How does a nanobody grip a surface where greasy side chains lie among charges and exposed backbone? Covering hydrocarbon pays, but any polar group buried along with it needs a new partner to replace water. This site on a DUF1934 domain-containing protein from Oscillospiraceae posed that problem across several strands, their neighboring loops and a short stretch of helix.

The target: MEKKNVLINIKGLQKDAENESENVELLTEGTFYKEKEKYYLVYKETEVTGMEGTTTTVEIENQKVAIIRNGVVNNQLLFIPNKKTTSYYNTQFGSLTVSVISSNVKVDVGDEGGNLDISYRMDINDEFANESSLSINIKEA

The starting nanobody: QVQLQESGGGLVQAGGSLRLSCAASGSLFEFMAATWYRQAPGKQREWVATMFPQGVIHYASSVEGRFTLSRDNAKNTVYLQMNSLKPEDTAVYYCNLELLLMSYWGQGTQVTVSS

This is the structural model for those sequences.
Amino acid sequence: MEKKNVLINIKGLQKDAENESENVELLTEGTFYKEKEKYYLVYKETEVTGMEGTTTTVEIENQKVAIIRNGVVNNQLLFIPNKKTTSYYNTQFGSLTVSVISSNVKVDVGDEGGNLDISYRMDINDEFANESSLSINIKEA
Amino acid sequence: QVQLQESGGGLVQAGGSLRLSCAASGSLFEFMAATWYRQAPGKQREWVATMFPQGVIHYASSVEGRFTLSRDNAKNTVYLQMNSLKPEDTAVYYCNLELLLMSYWGQGTQVTVSS
């Protein structure tokens, strides 16, 4: 499969312990391709998100999604249904232990693009941080 | 868990200065990227400046040299020092803090620059 230019619509809904739900939406452009039964969605963060200089890669498998940021911001989150995954975010001020417990990972993505929906809880240093859903729509440009 | 409150806005003459503050709650402030945005009436929200926790700072070309972003982790506060203000800097200024997939916004503070 050749790399395709795509339009990417990212919608997030987050709820922390004290706040009502907040809705975030981002429309951006990137590339989409498949290698060895795994889809890759790659886009550069811009000044709109405040992370210019960072490239975000979404690796998509059935029942497994990874979101990887490299550049000015460096981190990785792994989403597997009904499983606690743990990663580390290292900074000059120390390291955060980041745990994600995914209640839903729905992948409806094929060679033409599609939709990805994730529902999860995030704990940081063993304390509740937020509960969120993330929806990503991928459409040929 | 993270609440933001901007302050320091007001009315100022062209050529004047203001310092905006963004005070945050919570224990993760030093790990967050801090961004200021502004929005003038009838216009789209405009990015102003971002400070990453490692100390890298980026400024929009329209404010570079005039605005200075700084951070005090002990006070969980981000500052935007705005010098040589122009009428076109008139806007509501919003603070944003981000960590991983988490994003938090304040209510905004009005800056009005008269000629």

Nothing here was measured; every structure and outcome was computed. Each mutant was made from the best design so far, the baseline, and compared with it.

The first mutant was E30->Y + F52->L. In the binder's CDR1, E30 lay against target F93, while F52 in CDR2 covered target M51, V72 and V73. With both mutations adopted, the binder was predicted to bind more loosely. Y30 still met F93, but L52 kept only V72, so losing the broad ring may have been the cost.

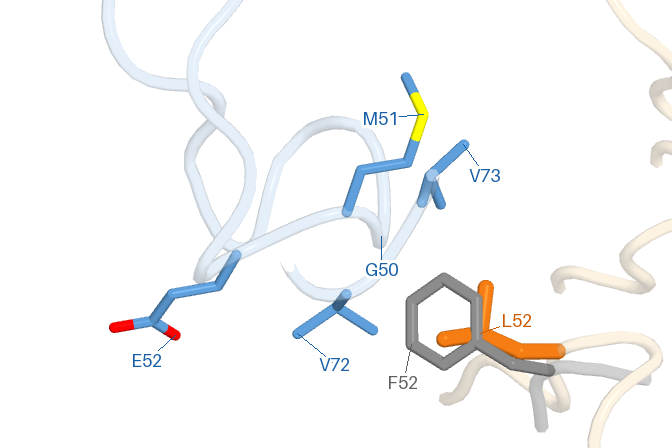
F52->L near target M51, V72 and V73, with the old side chain gray, the new one orange and target residues blue. Only one of the repeated predictions is pictured each time, with dashes for its possible hydrogen bonds; the text goes by what most predictions agree on, which may be fewer bonds.

L99->Y changed a CDR3 leucine nestled against target Y89 and L96. For predicted binding, it was severely detrimental. No reliable pose emerged; plausibly this hydrophobic spot could not accommodate a larger, hydroxyl-tipped ring.

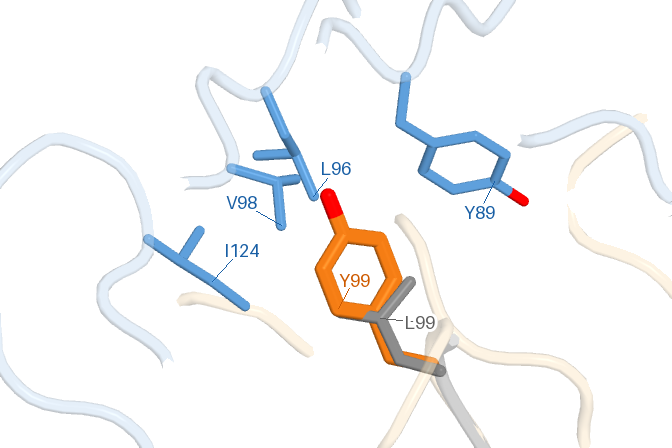
L99->Y overlaid on the baseline pose, near target Y89 and L96.

F52->Y + Q54->D + L101->Q altered the CDR2 ring, a glutamine hydrogen-bonded to target V72 and Q92, and a CDR3 leucine touching target L77. Modelling suggested that the trio hindered recognition. Y52 found the backbone of target G50 and E52, but D54 lost both hydrogen bonds and Q101 set a polar amide against L77. Either could have outweighed the gain.

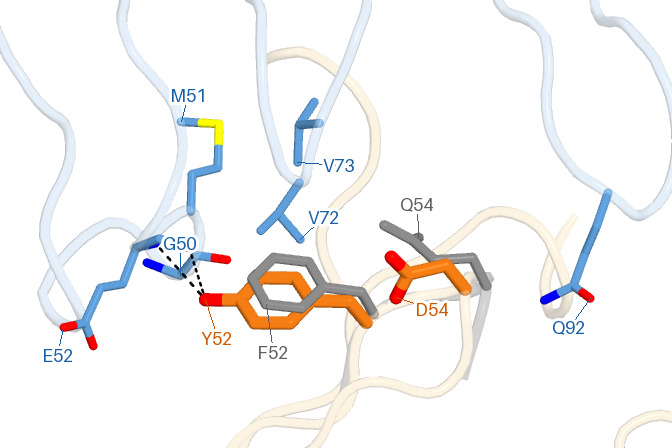
F52->Y + Q54->D near target G50, E52, V72 and Q92.

In F31->Y + H58->Y, binder F31 had rested on target T91, F93 and L96, while H58 in CDR2 grazed target E52 and V72. The computed interface became neither clearly stronger nor weaker, and the baseline stayed. Y31 added target G94 and Y58 settled on V72, but binder Q54 lost its bond to V72, perhaps an even trade.

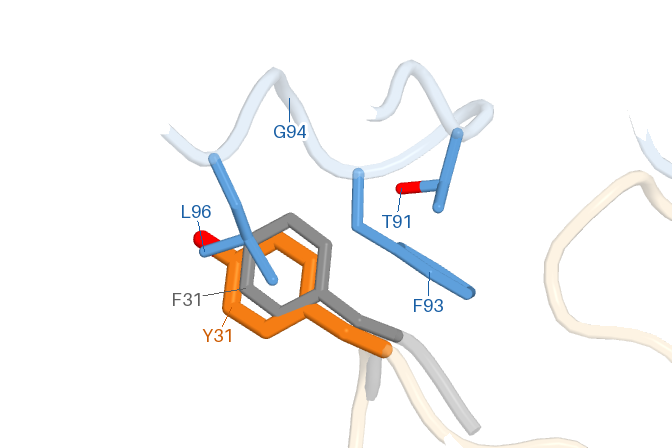
F31->Y near target T91, F93, G94 and L96.

Q54->Y + M102->K replaced that hydrogen-bonding glutamine and a CDR3 methionine lying among target M122, I124, A129 and N130. Once both were in place, predicted binding was far looser. There was no dependable pose to inspect, though a charge on that largely nonpolar patch was a reasonable suspect.

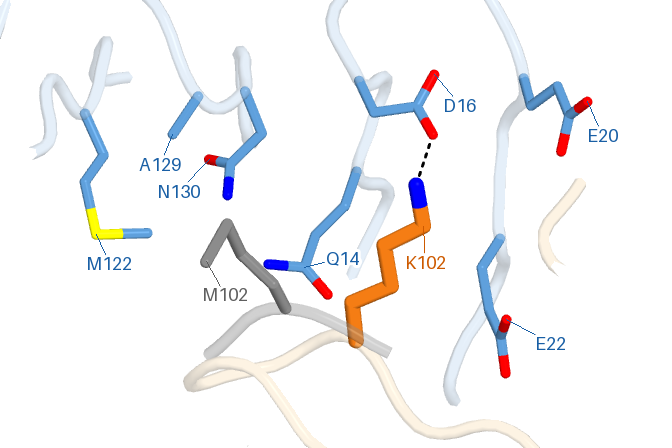
M102->K near target M122, A129 and N130.

F31->L + M102->F changed the same methionine along with the ring on target T91, F93 and L96. As far as modelled binding went, the pair was highly detrimental. The binder could not be placed with confidence. Both replacements were hydrophobic, which suggests that shape mattered too at one or both positions.

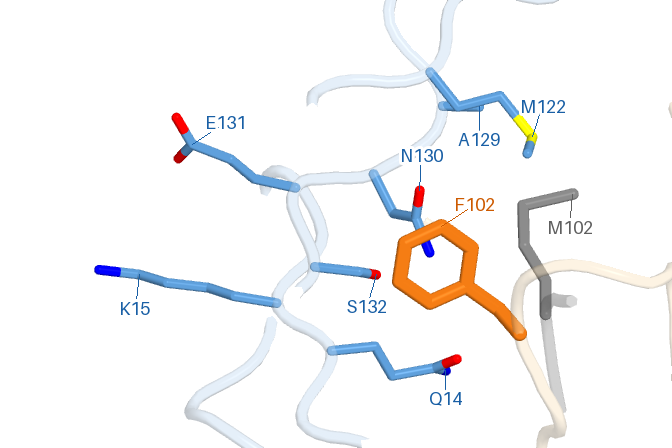
M102->F overlaid on the baseline pose, near target M122, A129 and N130.

T50->D swapped a CDR2 threonine that sat against target G50. The prediction was that it greatly hindered recognition, and no trustworthy pose resulted. A carboxylate pressed against glycine would probably shed water without finding a compensating charge.

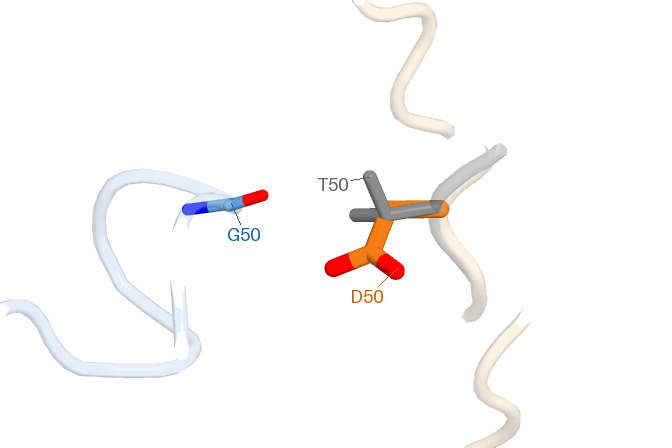
T50->D overlaid on the baseline pose, beside target G50.

F52->Y + G55->S + Y104->K revisited the ring over target M51, V72 and V73. Binder G55 had only brushed target Q92, and Y104 target Q14, D16 and A129. Under these mutations, the modelled interface became much weaker. K104 formed salt bridges with target D16 and E20, and Y52 bonded to target G50, but CDR2 lost hydrogen bonds to Q92 and V72. Replacing a flexible glycine may have disturbed that loop.

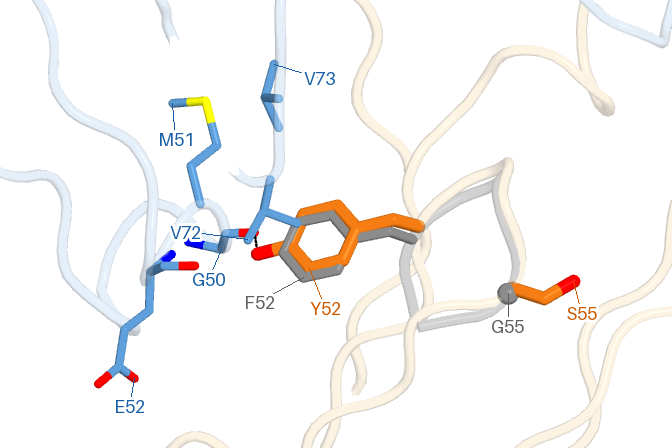
F52->Y + G55->S near target G50, M51, V72 and V73.

Q54->N shortened the binder residue bonded to target V72 and Q92 by one carbon. With it adopted, the binder was expected to bind more tightly, and this became the baseline. N54 only skimmed its old partners, while binder L100 gained target L77 and binder L99 lost target Y89. These contacts did not readily explain the improvement.

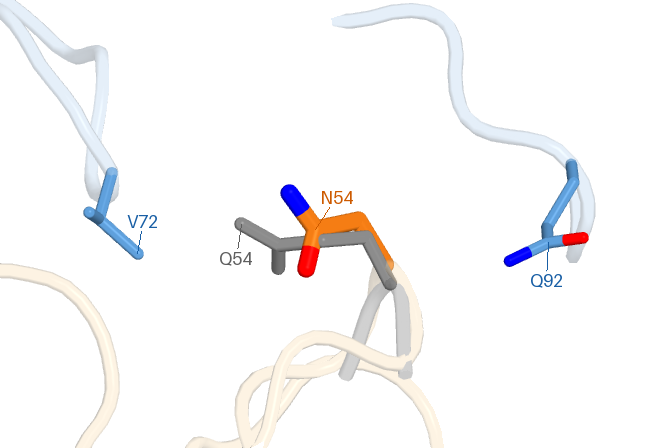
Q54->N near target V72 and Q92.

M102->L put a branched side chain where methionine met target M122, I124, A129 and N130. For computed binding, this was detrimental. L102 kept all but I124. The longer, more flexible methionine may simply have fitted the patch better.

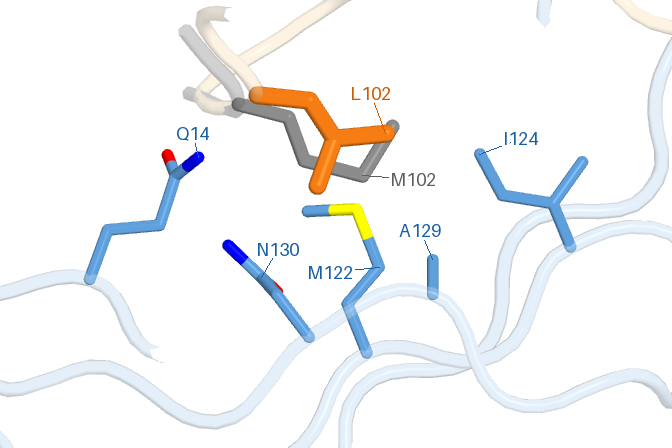
M102->L near target M122, I124, A129 and N130.

H58->M + E98->K replaced the histidine grazing target E52 and V72, and reversed a CDR3 charge that formed a salt bridge with target R69. Our model suggested enhanced recognition, so both were carried forward. M58 lay against E52, and K98 donated a hydrogen bond to the backbone of target T49. The salt bridge was apparently dispensable, although neither mutation could be credited alone.

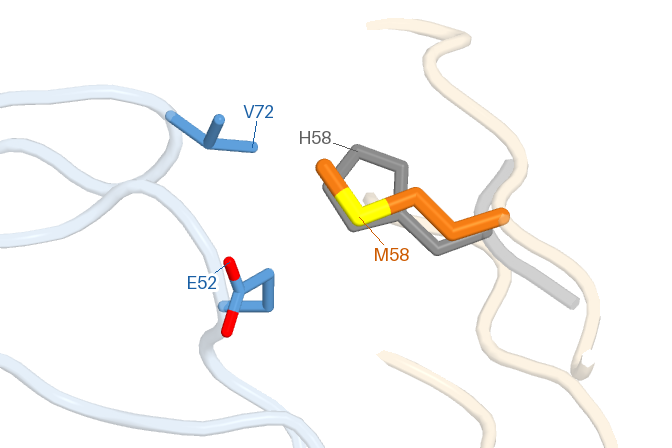
H58->M near target E52 and V72.

F31->M + L100->E + L101->F changed three hydrophobic binder residues. F31 covered the target loop around F93, L100 touched target N75, Y89, V98 and M122, and L101 met target L77 and Y120. The predicted interface became far weaker. E100 paired with target R69, but M31 left the loop and F101 moved to other partners, including target L134. A new salt bridge seemingly could not repay the disrupted packing.

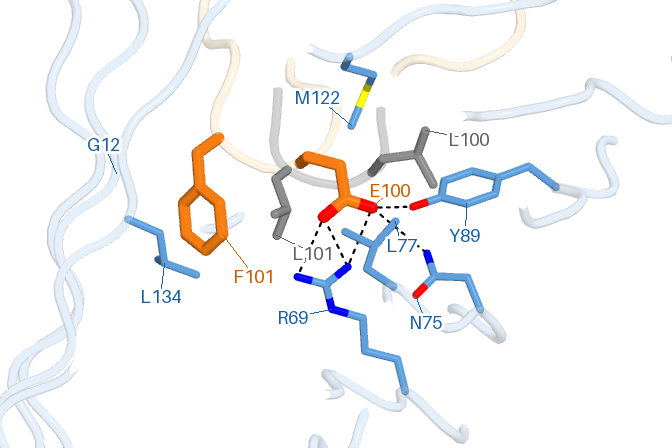
L100->E + L101->F near target R69, L77, Y89 and L134.

Before T50->V + N54->T + S103->M, binder T50 lightly touched target G50, N54 now bonded to the backbone of target V72, and the S103 backbone bonded to target Q14. With all three adopted, modelled binding loosened. M103 kept its bond and added target V24, and V50 remained marginal, but T54 lost its hydrogen bond, one possible cause.

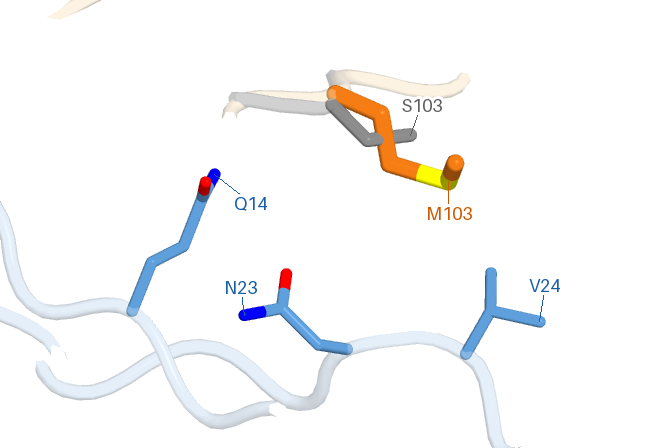
S103->M near target Q14 and V24.

F31->L + P53->M + Y104->M replaced the CDR1 ring on the target's F93 loop, a CDR2 proline contacting target T91 and Q92, and a tyrosine at the interface's edge. For predicted binding, the set was strongly detrimental. L31 held only target L96, M53 lost the Q92 bond, and M104 had no stable partner. Releasing that target loop probably hurt.

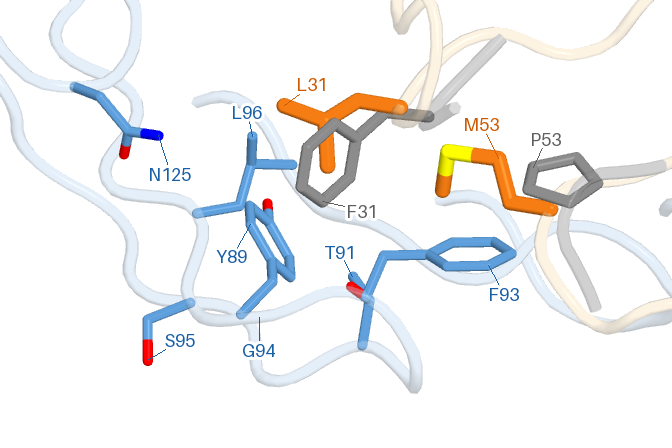
F31->L + P53->M near target T91, F93 and L96.

T35->M + P53->D + I57->T changed the same proline, a CDR1 threonine just reaching target G50, and a CDR2 isoleucine without steady contact. Modelling indicated enhanced recognition, making this the baseline. D53 kept the backbone bond to target Q92. Binder M35 and W47 closed onto G50, and binder T50 hydrogen-bonded to its backbone. A snugger fit around that glycine may explain the joint gain.

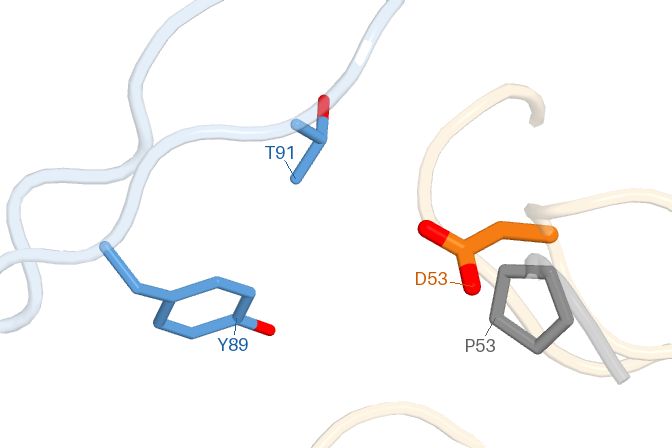
P53->D near target Y89 and T91.

T50->L removed the binder hydroxyl at that bond to target G50. Under this mutation, the computed interface became weaker. L50 touched target E47 and G50, but the bond was gone, as was the one from binder K98 to target T49. The position seemed to suit a small, neutral hydrogen-bond donor.

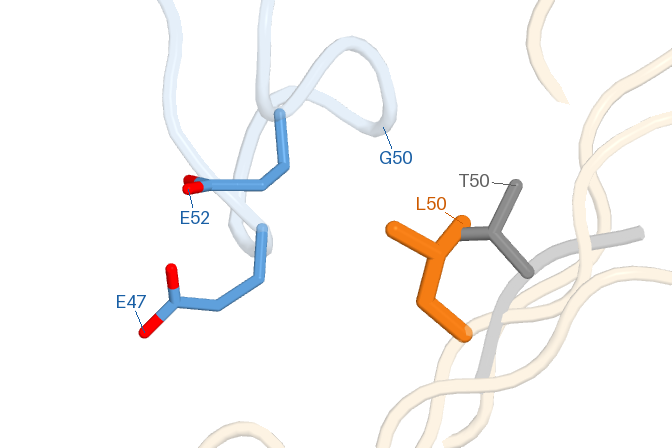
T50->L near target E47, G50 and E52.

L101->K exchanged the CDR3 leucine resting on target L77 for lysine. Once it was adopted, the binder was predicted to bind far more loosely. No convincing pose remained, plausibly because burying a charge against these hydrophobic strands was too costly.

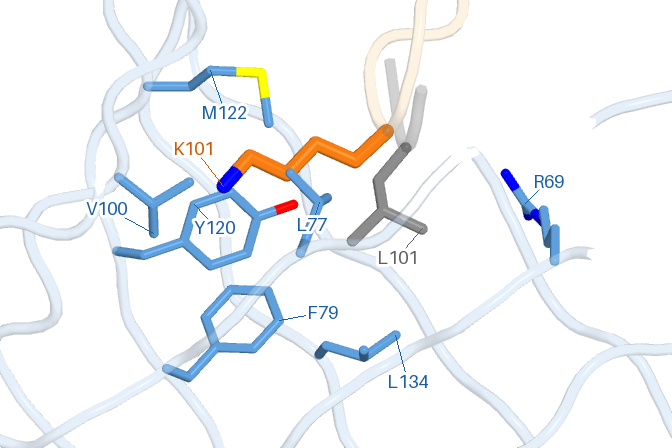
L101->K overlaid on the baseline pose, near target L77, F79 and Y120.

The best design carried T35->M + P53->D + Q54->N + I57->T + H58->M + E98->K. It had a confidently modelled interface and was predicted to bind far better than the start.

Its sequence: QVQLQESGGGLVQAGGSLRLSCAASGSLFEFMAAMWYRQAPGKQREWVATMFDNGVTMYASSVEGRFTLSRDNAKNTVYLQMNSLKPEDTAVYYCNLKLLLMSYWGQGTQVTVSS

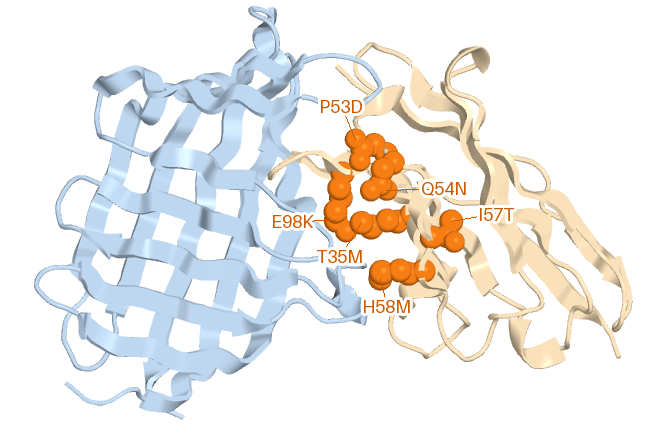
The final complex, with the target pale blue, the binder pale orange and side chains that differ from the start as orange spheres.

Against this target, the predictions favored a well-fitted hydrophobic CDR3: binder L99, L100 and L101 on target L96, V98, M122 and L77, with flexible M102 reaching target I124 and A129. They also favored aromatic rings at binder positions 31 and 52, covering the target loops around F93 and V72, though that evidence came from combined mutations.

Along target V48 to G50, the preferred design offered hydrogen bonds to the backbone from binder Y37, T50 and K98, with M35 and M58 packed nearby. Binder position 54 did better with asparagine than glutamine. The predictions argued against charge in the CDR3 leucines, tyrosine at binder position 99, bulk or negative charge at binder position 50, and salt bridges gained at the expense of packing or backbone hydrogen bonds.